Biochemist: The target is a YCII-related domain-containing protein from a Bacteroidota bacterium: MPHFLYLIKPVNDWSTGNFTEEEGRLMGEHFAYLKQKFDEGKVMMVGPCVDTTMGIGILETDTPEEAEEIGNNDPAVKAGIVTLEIKDYRVSLWRNSK

The starting nanobody, numbered sequentially along its chain, is: QVQLQESGGGLVQPGGSLRLSCAASGSDFIIASMGWYRQVPGKERELVATIKRSGDTHFADSARGRFTISRGNAKNTVYLQMNNLKPEDTAVYYCWSLHFLYTPSSTWGQGTQVTVSS

In silico complex, binder last:
């Protein structure tokens, strides 16, 4: 099953107090969207770097086109508050965590 | 939810000093950045100073050279040391945080009054 790196970066520097209520709302919609994809079996993991410079995820989809569609429909990507890169990814090691 | 508790405001004469404190509390959160804004009635809140998780700081021009900001590691606490206070520093000072529960979120404290008057 193919895997894809899901890389997002905020457009604005949030760490100096310019994080808006609208950005907060959109990041909430972003989480709900990816949670749905996770429940559908399309997302293996997602999470933010705590320095606010990027978030990463690992997708598991049948095709690269499906991965791009997931990324392009992300509410935060569509609203333009984060940039998106999707890259082919090889999972070399994965520890089972129950 | 993250809650912020400010303290340290008060009345001080011109040229005096105050130290503001702000403690963040809640369950299962990580602070990315904290800082201070201030507001005079009828005007917009303005940045005073911020400090990142890394320790990097940023100051508004009005504060640079007179104010310092620092962070206490154990209590998710930020301090603003204000020296050589002037009447124009009179304002309500608000603590601010950017933090993670599941996603990035921000919150403001209730505010603490600083009054610089003779």
């Amino acid at each position: 099953m193919p895997h894809f790196l899901y890389l997002i970066k905020p457009v604005n520097d949030w760490s100096t107090g310019n994080f808006t209520e609208e950005e907060g709302r959109l990041m909430g919609e972003h989480f709900a969207y990816l949670k749905q994809k996770f429940d559908e079996g399309k997302v293996m993991m997602v999470g933010p770097c705590v320095d606010t410079t990027m978030g990463i995820g690992i997708l598991e989809t049948d095709t690269p086109e499906e991965a791009e569609e997931i990324g392009n429909n992300d509410p935060a990507v569509k609203a333009g508050i984060v940039t998106l890169e999707i890259k082919d990814y090889r999972v070399s090691l994965w520890r089972n965590s129950k | 939810q993250v809650q912020l508790q400010e303290s340290g405001g008060g009345l001080v004469q011109p040229g005096g000093s105050l130290r503001l404190s702000c403690a963040a509390s809640g369950s299962d959160f990580i602070i990315a950045s904290m800082g201070w804004y201030r507001q005079v009635p009828g005007k917009e809140r303005e940045l005073v100073a911020t400090i990142k998780r890394s320790g990097d700081t940023h100051f508004a021009d009005s504060a640079r050279g007179r104010f310092t900001i620092s962070r206490g590691n154990a209590k998710n606490t930020v301090y603003l040391q204000m020296n050589n206070l002037k009447p124009e520093d009179t304002a309500v000072y608000y603590c601010w945080s950017l933090h993670f529960l599941y996603t990035p979120s921000s919150t403001w404290g209730q505010g603490t009054q600083v009054t610089v008057s003779s």

All structures and binding effects here are computed predictions, not measurements.

In the first round, is F100V/P104K a tighter or a looser binder?

Structural biologist: Looser, by prediction. In the binder's CDR3, Phe100 rests on the target's Pro48, Val50 and Thr52, while the smaller valine only grazes the first two. Binder Pro104 nestles against target Trp14, Phe19 and Met27; lysine keeps Trp14 but shifts to Pro48 and Thr52. Binder Thr103 also loses target Met27. Weaker nonpolar packing is the likely cost.

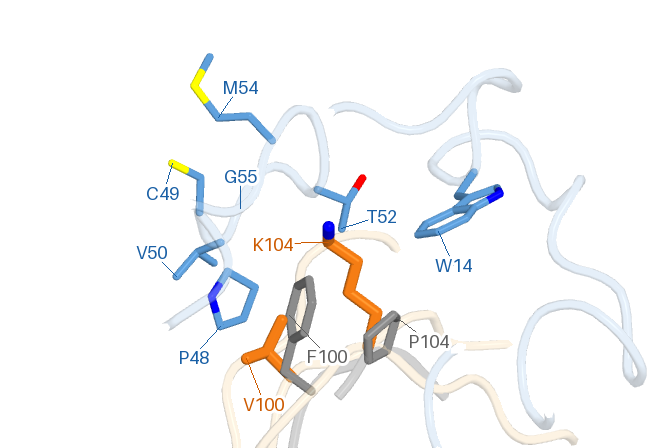
P104K and F100V near target Trp14, Pro48, Val50 and Thr52, with old side chains gray, new ones orange and target residues blue. In every panel, a dashed line is a polar contact in that particular model; the discussion ignores those that don't recur across predictions.

Biochemist: Does A32L/L98T/P104M leave binding unchanged?

Structural biologist: No, predicted binding falls sharply, and no reliable complex emerges. In the starting design, CDR1's Ala32 brushes target Val50 and Thr52, while CDR3's Leu98 joins Pro104 against target Trp14 and Phe19. Disturbing both partners of those aromatic rings may be too much, but there are no new contacts to check.

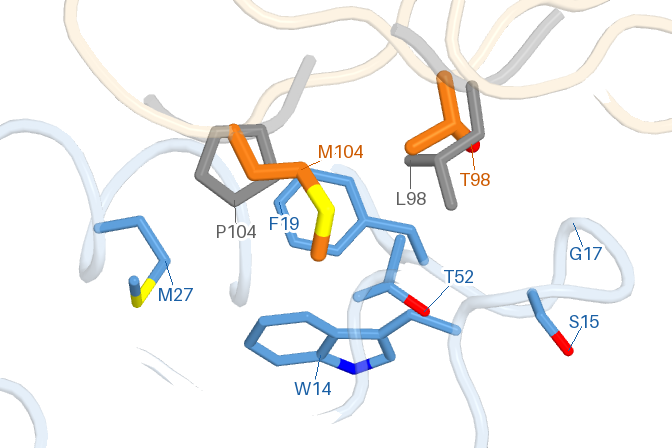
P104M and L98T with target Trp14, Phe19 and Met27.

Biochemist: Does L98I/T103I/S106N disrupt association with the target?

Structural biologist: No, modelled association is about the same, so the starting design stays. The binder's Ile98 keeps target Trp14 and Phe19, and its Ile103 keeps the helix residues Met27 and Phe31. Binder Ser106 only skims target Phe19, whereas asparagine lies against it and hydrogen-bonds to its backbone, without a net gain.

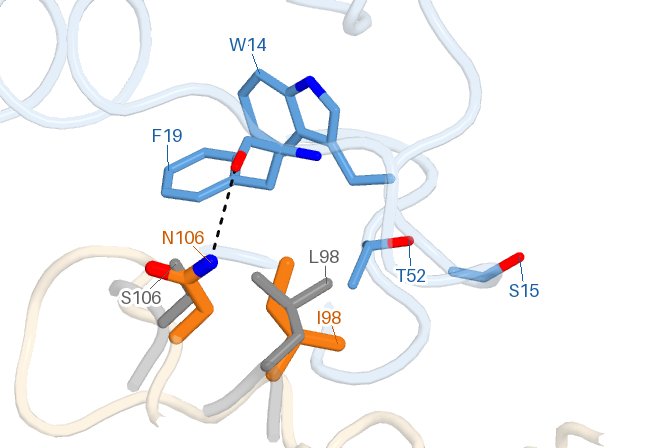
L98I and S106N with target Trp14 and Phe19.

Biochemist: Does R53W/S106D give better affinity?

Structural biologist: No, poorer predicted affinity. In the binder's CDR2, tryptophan touches target Val50 as Arg53 does, and in CDR3, Asp106 moves closer to target Phe19. However, binder Thr50 loses target Thr16. The big ring finds no new partner, though the contacts don't reveal which edit hurts.

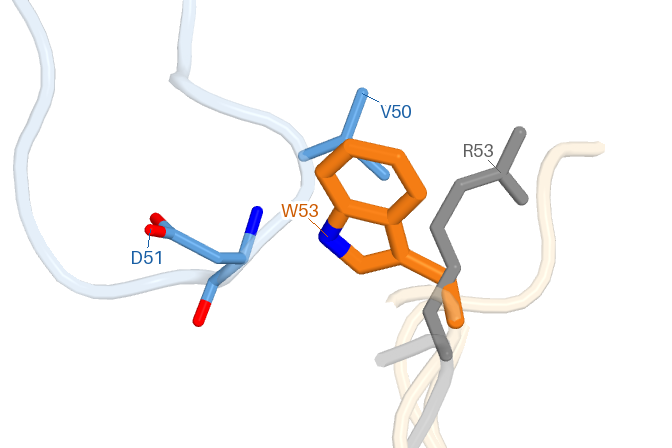
R53W beside target Val50 and Asp51.

Biochemist: Would S33D/T50Y/R53K disrupt binding?

Structural biologist: Yes, modelled binding weakens. CDR1's Ser33 sits against target Ser15 and hydrogen-bonds to its backbone; aspartate hardly reaches it. CDR2's new Tyr50 bonds to that backbone instead and keeps target Thr16, while binder Lys53 lets go of target Val50. A charge at 33 may suit this uncharged stretch of loop poorly.

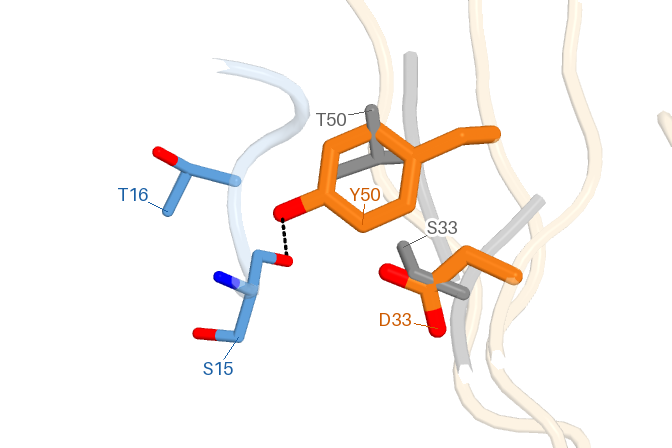
T50Y and S33D with target Ser15 and Thr16.

Biochemist: Would S33N/S105V/S106K be a step backward?

Structural biologist: No, the prediction is more like standing still. Binder Asn33 stays on target Ser15 but moves its hydrogen bond to the backbone of Trp14. In CDR3, Val105 only brushes target Phe19, as serine does, and Lys106 bonds to the backbone of target Gly17 and Phe19. Such bonds may merely replace bonds to water. The starting design remains the current lead.

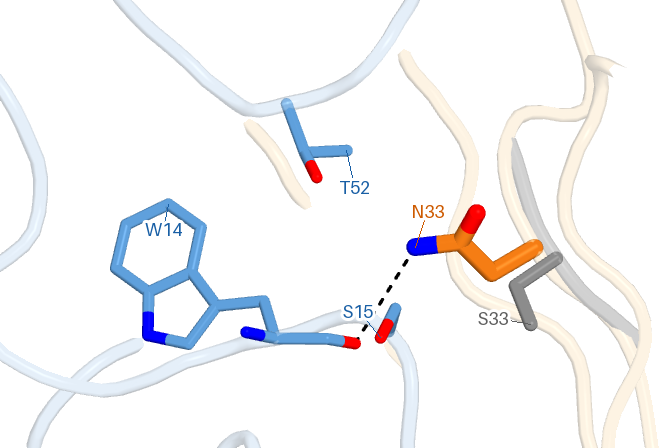
S33N with target Trp14 and Ser15.

Biochemist: Is L98V/F100D/S106T tighter or looser than the current lead?

Structural biologist: Much looser in the prediction, with no dependable binding geometry. Valine shortens the binder side chain that meets target Trp14 and Phe19, and aspartate puts a charge where a ring covers target Pro48 and Val50. Both seem likelier culprits than the mild change at 106.

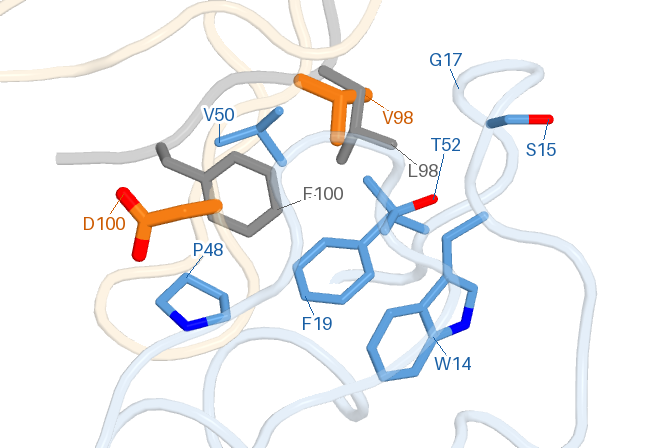
F100D and L98V with target Trp14, Phe19, Pro48 and Val50.

Biochemist: Does K52S/Y102D/T103V leave binding unchanged?

Structural biologist: No, predicted binding goes up, and this becomes the current lead. In CDR2, Ser52 gives up lysine's packing and hydrogen bond with target Ser15. In CDR3, Asp102 still meets target Phe31, and Val103 still meets Met27 and Phe31. Trading threonine's hydroxyl for a methyl may suit that nonpolar helix face, but the contacts alone don't explain the gain.

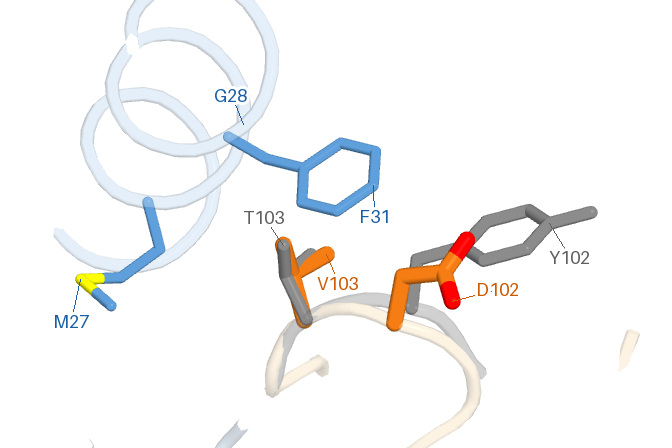
T103V and Y102D with target Met27, Gly28 and Phe31.

Biochemist: Does R53G/D102E/S105T disrupt association?

Structural biologist: Yes, computed association suffers. Binder Arg53 now only grazes target Val50, and glycine loses even that. Binder Glu102 keeps target Phe31, and Thr105 stays at the fringe of target Phe19. So little changes that the cause is unclear, though glycine might loosen CDR2.

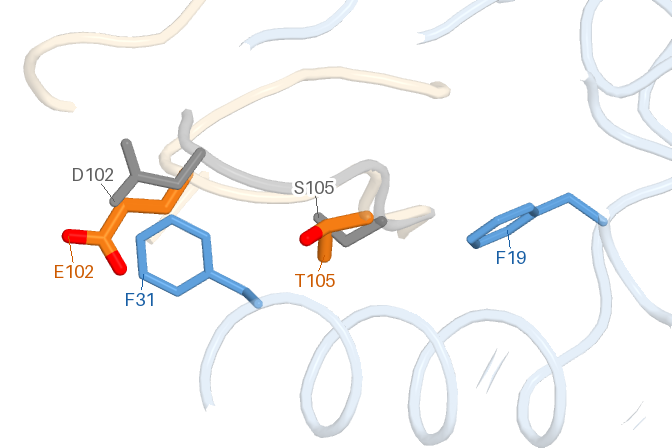
D102E and S105T with target Phe19 and Phe31.

Biochemist: Does W96S/S105I/S106R improve affinity over the current lead?

Structural biologist: No, predicted affinity is poorer. The binder's Trp96, at the base of CDR3, lies on target Gly17, whose lack of a side chain lets a ring come close. Serine loses that contact, binder Ile105 leaves the target, and binder Ser33 releases target Ser15. Binder Arg106 bonds to the backbone of target Gly17 and Phe19, apparently without making up the loss.

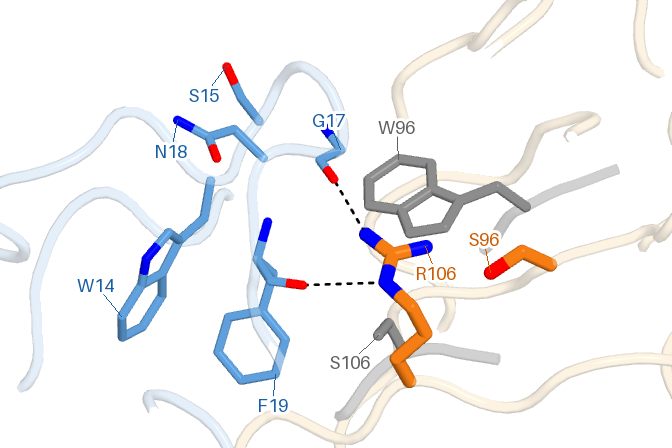
S106R and W96S with target Gly17 and Phe19.

Biochemist: Would I30W/T50Q/V103Q disrupt binding?

Structural biologist: Yes, modelled binding is badly disrupted. CDR1's Trp30 touches target Val50 as isoleucine does, and CDR2's Gln50 keeps target Thr16. The clear change is at binder position 103, where glutamine abandons target Met27 and Phe31 for Gly28. A long polar side chain probably fits that helix face poorly.

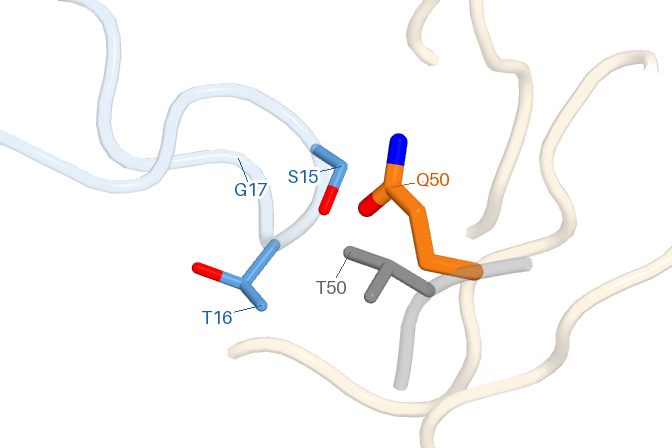
T50Q with target Ser15, Thr16 and Gly17.

Biochemist: Would I30L/S33P/D102E be a step backward?

Structural biologist: Yes, predicted binding worsens. Binder Leu30 and Glu102 keep target Val50 and Phe31, respectively. Binder Pro33 touches target Ser15 and Thr52 but lacks serine's hydrogen bond, and binder Ser106 slips off target Phe19. Proline may strain the local backbone, though D102E has now appeared in two weaker variants.

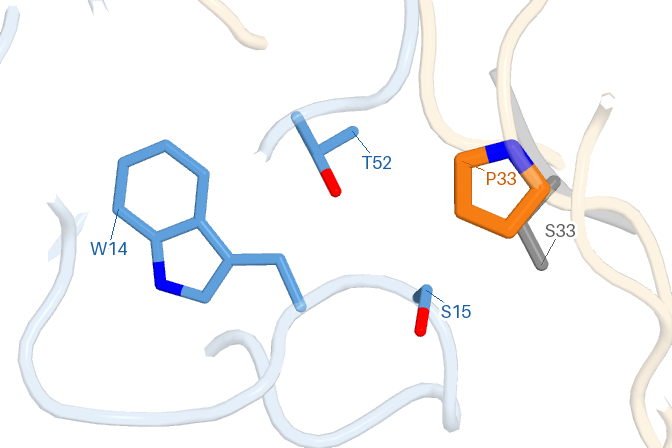
S33P with target Trp14, Ser15 and Thr52.

Biochemist: Does I30T/P104L/S106Y bind more tightly or more loosely?

Structural biologist: More loosely, as modelled. Binder Thr30 keeps target Val50, and Tyr106 keeps target Phe19. Binder Leu104 retains target Trp14 and Phe19 but exchanges Met27 for Thr52, and neighboring Val103 loses Met27 too. This echoes the lysine variant, suggesting that proline's rigid ring holds CDR3 toward the helix.

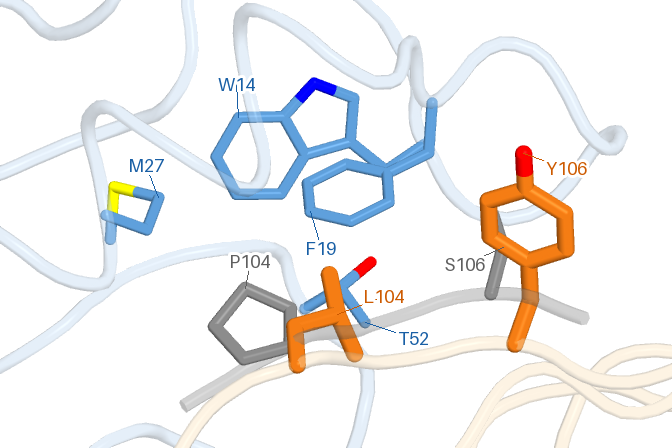
P104L and S106Y with target Trp14, Phe19, Met27 and Thr52.

Biochemist: Does H58N/F100Y/S106L leave binding unchanged?

Structural biologist: No, computed binding rises, making this the current lead. CDR3's Tyr100 keeps an aromatic ring on target Pro48, Val50 and Thr52, and Leu106 offers target Phe19 a nonpolar partner in place of serine. CDR2's Asn58 drops histidine's contact with target Thr16, which binder Trp96 picks up. Framework Tyr37 loses its bond to the backbone of target Gly17. Better packing is plausible, but no edit can be singled out.

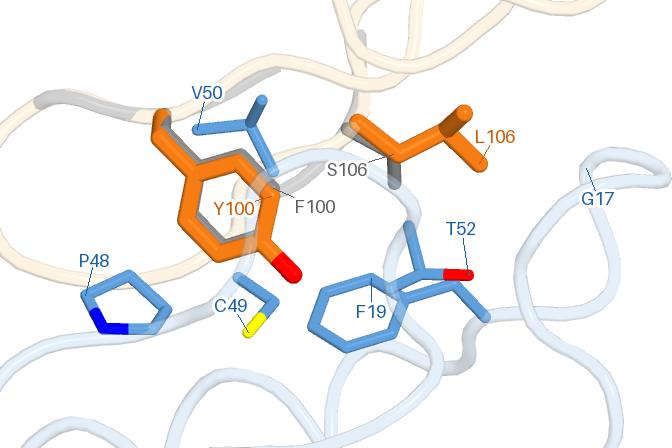
F100Y and S106L with target Phe19, Pro48, Val50 and Thr52.

Biochemist: Does F29S/L101T/S105R disrupt association?

Structural biologist: No, predicted association is essentially unaffected, and the current lead stays. Binder positions 29, in CDR1, and 101, in CDR3, have no stable contact before or after. Binder Arg105 skims target Phe19 just as serine does. These side chains seem to lie outside the working interface.

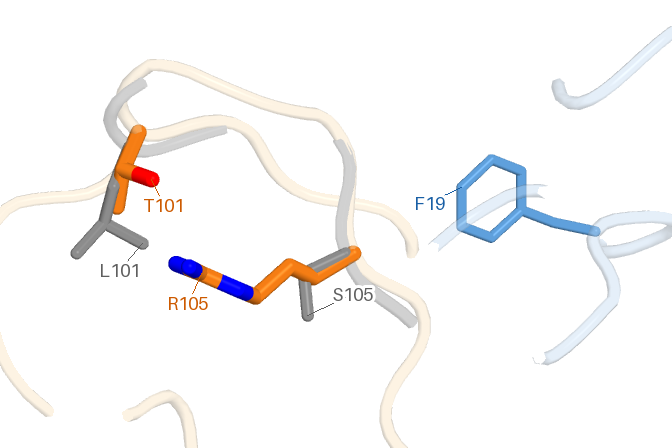
S105R and L101T with target Phe19.

Biochemist: Does S33A/L101T give better affinity?

Structural biologist: Yes, better predicted affinity, and it becomes the current lead. Binder Ala33 stays against target Ser15 despite giving up the hydrogen bond, and Thr101 remains off the target. Since L101T was also in the preceding neutral variant, alanine is the likelier contributor, although it isn't isolated. Perhaps a methyl fits here without the cost of stripping water from a hydroxyl.

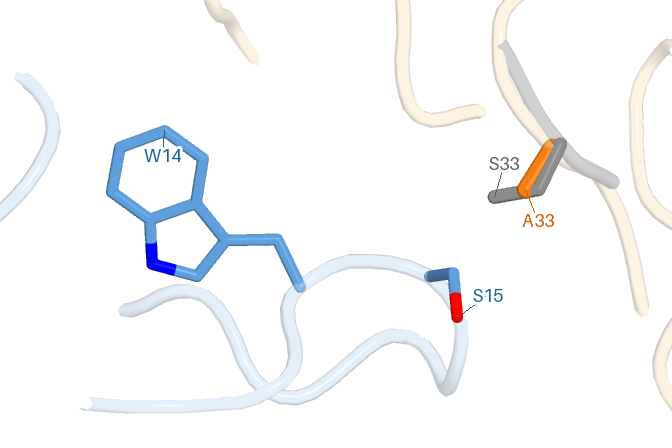
S33A with target Trp14 and Ser15.

Biochemist: Would L98P/P104M disrupt binding?

Structural biologist: Yes, severely, according to the prediction. Binder Leu98 now spans target Trp14, Phe19 and Thr52, and proline keeps only Phe19. Binder Met104 swaps target Met27 for Thr52. The binder's Tyr37 and Trp96 lose target Thr16, and its Leu106 loses Gly17. Binder Val103 regains target Met27, and Leu106 and Trp108 reach target Glu21, but CDR3 appears to have settled less favorably.

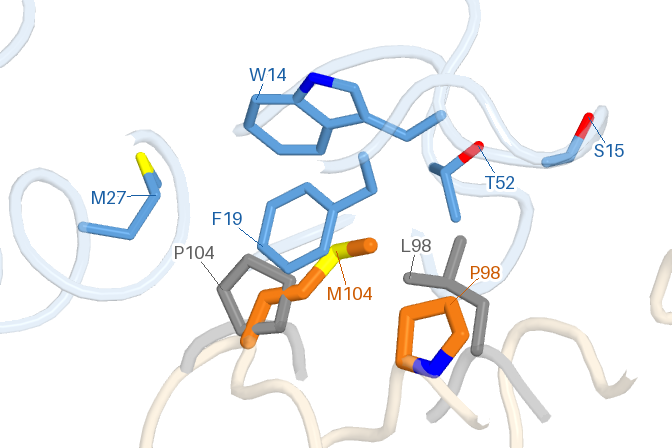
P104M and L98P with target Trp14, Phe19, Met27 and Thr52.

Biochemist: Would L98R/D102V/P104N be a step backward?

Structural biologist: Yes, a large one in the prediction, which yields no trustworthy complex. Binder Asp102, on target Phe31, becomes nonpolar, while the two binder residues against target Trp14 and Phe19 become charged and polar. Burying arginine and asparagine on that surface would probably be costly.

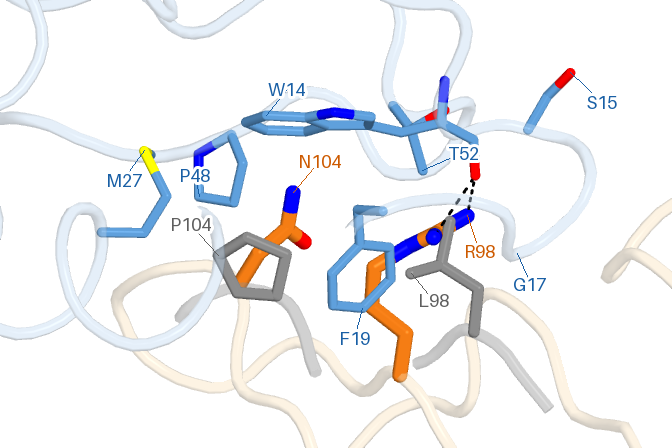
L98R and P104N with target Trp14, Phe19 and Met27.

Biochemist: Is W96H/L98M a tighter or a looser binder?

Structural biologist: Far looser, by prediction. Binder Met98 keeps all of leucine's partners, but His96 only grazes target Gly17, where tryptophan covers Thr16 and Gly17. The binder's Ala33, Tyr37 and Leu106 also lose target Ser15, Thr16 and Gly17, respectively. As with serine at 96, contact along this loop unravels, which suggests the large ring supports it.

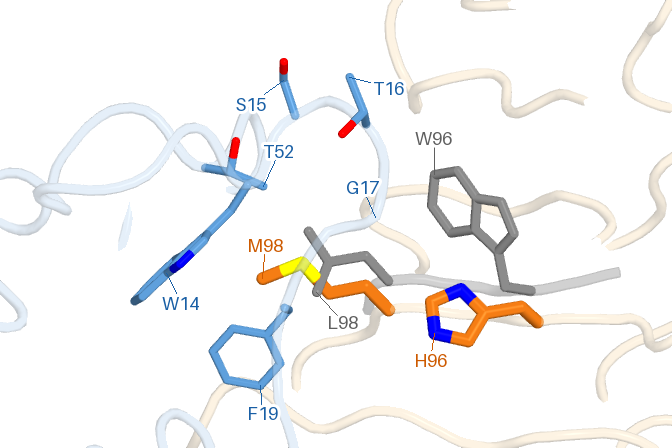
L98M and W96H with target Trp14, Thr16, Gly17 and Phe19.

Biochemist: Which design comes out best overall?

Structural biologist: The current lead, carrying S33A/K52S/H58N/F100Y/L101T/Y102D/T103V/S106L. It has a confidently modelled interface and is predicted to bind far better than the starting design. Its sequence is: QVQLQESGGGLVQPGGSLRLSCAASGSDFIIAAMGWYRQVPGKERELVATISRSGDTNFADSARGRFTISRGNAKNTVYLQMNNLKPEDTAVYYCWSLHYTDVPSLTWGQGTQVTVSS

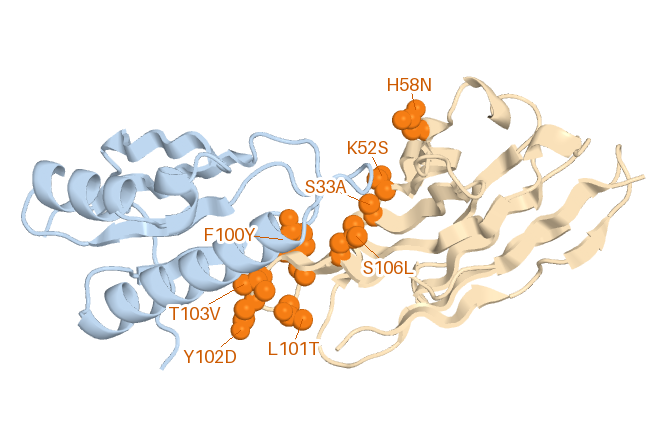
The whole final complex, with the target pale blue, the binder pale orange and side chains that differ from the start as orange spheres.

Biochemist: So what does this target want from a binder?

Structural biologist: The predictions favor mostly nonpolar packing from CDR3, with the caution that edits always came in groups. The binder's Leu98 and Pro104 cover target Trp14 and Phe19, with the proline also reaching Met27. Isoleucine is tolerated at 98, but every variant replacing the proline fares worse. An aromatic ring at binder position 100 suits target Pro48, Val50 and Thr52. Compact, branched Val103 suits target Phe31, with Asp102 alongside, and Leu106 suits target Gly17 and Phe19.

Along the target's Ser15 to Gly17 loop, the predictions favor the binder's large Trp96 and small Ala33, supported by Thr50 and the backbone hydrogen bond from Tyr37. Binder Ile30 rests on target Val50, while positions 29, 101 and 105 look permissive.

They argue against shrinking the rings at binder positions 96 and 100, placing charge at 98, 100 or 104, or putting a long polar side chain at 103. Extra hydrogen bonds to the target's backbone bring no evident predicted gain, so preserving the close nonpolar fit comes first.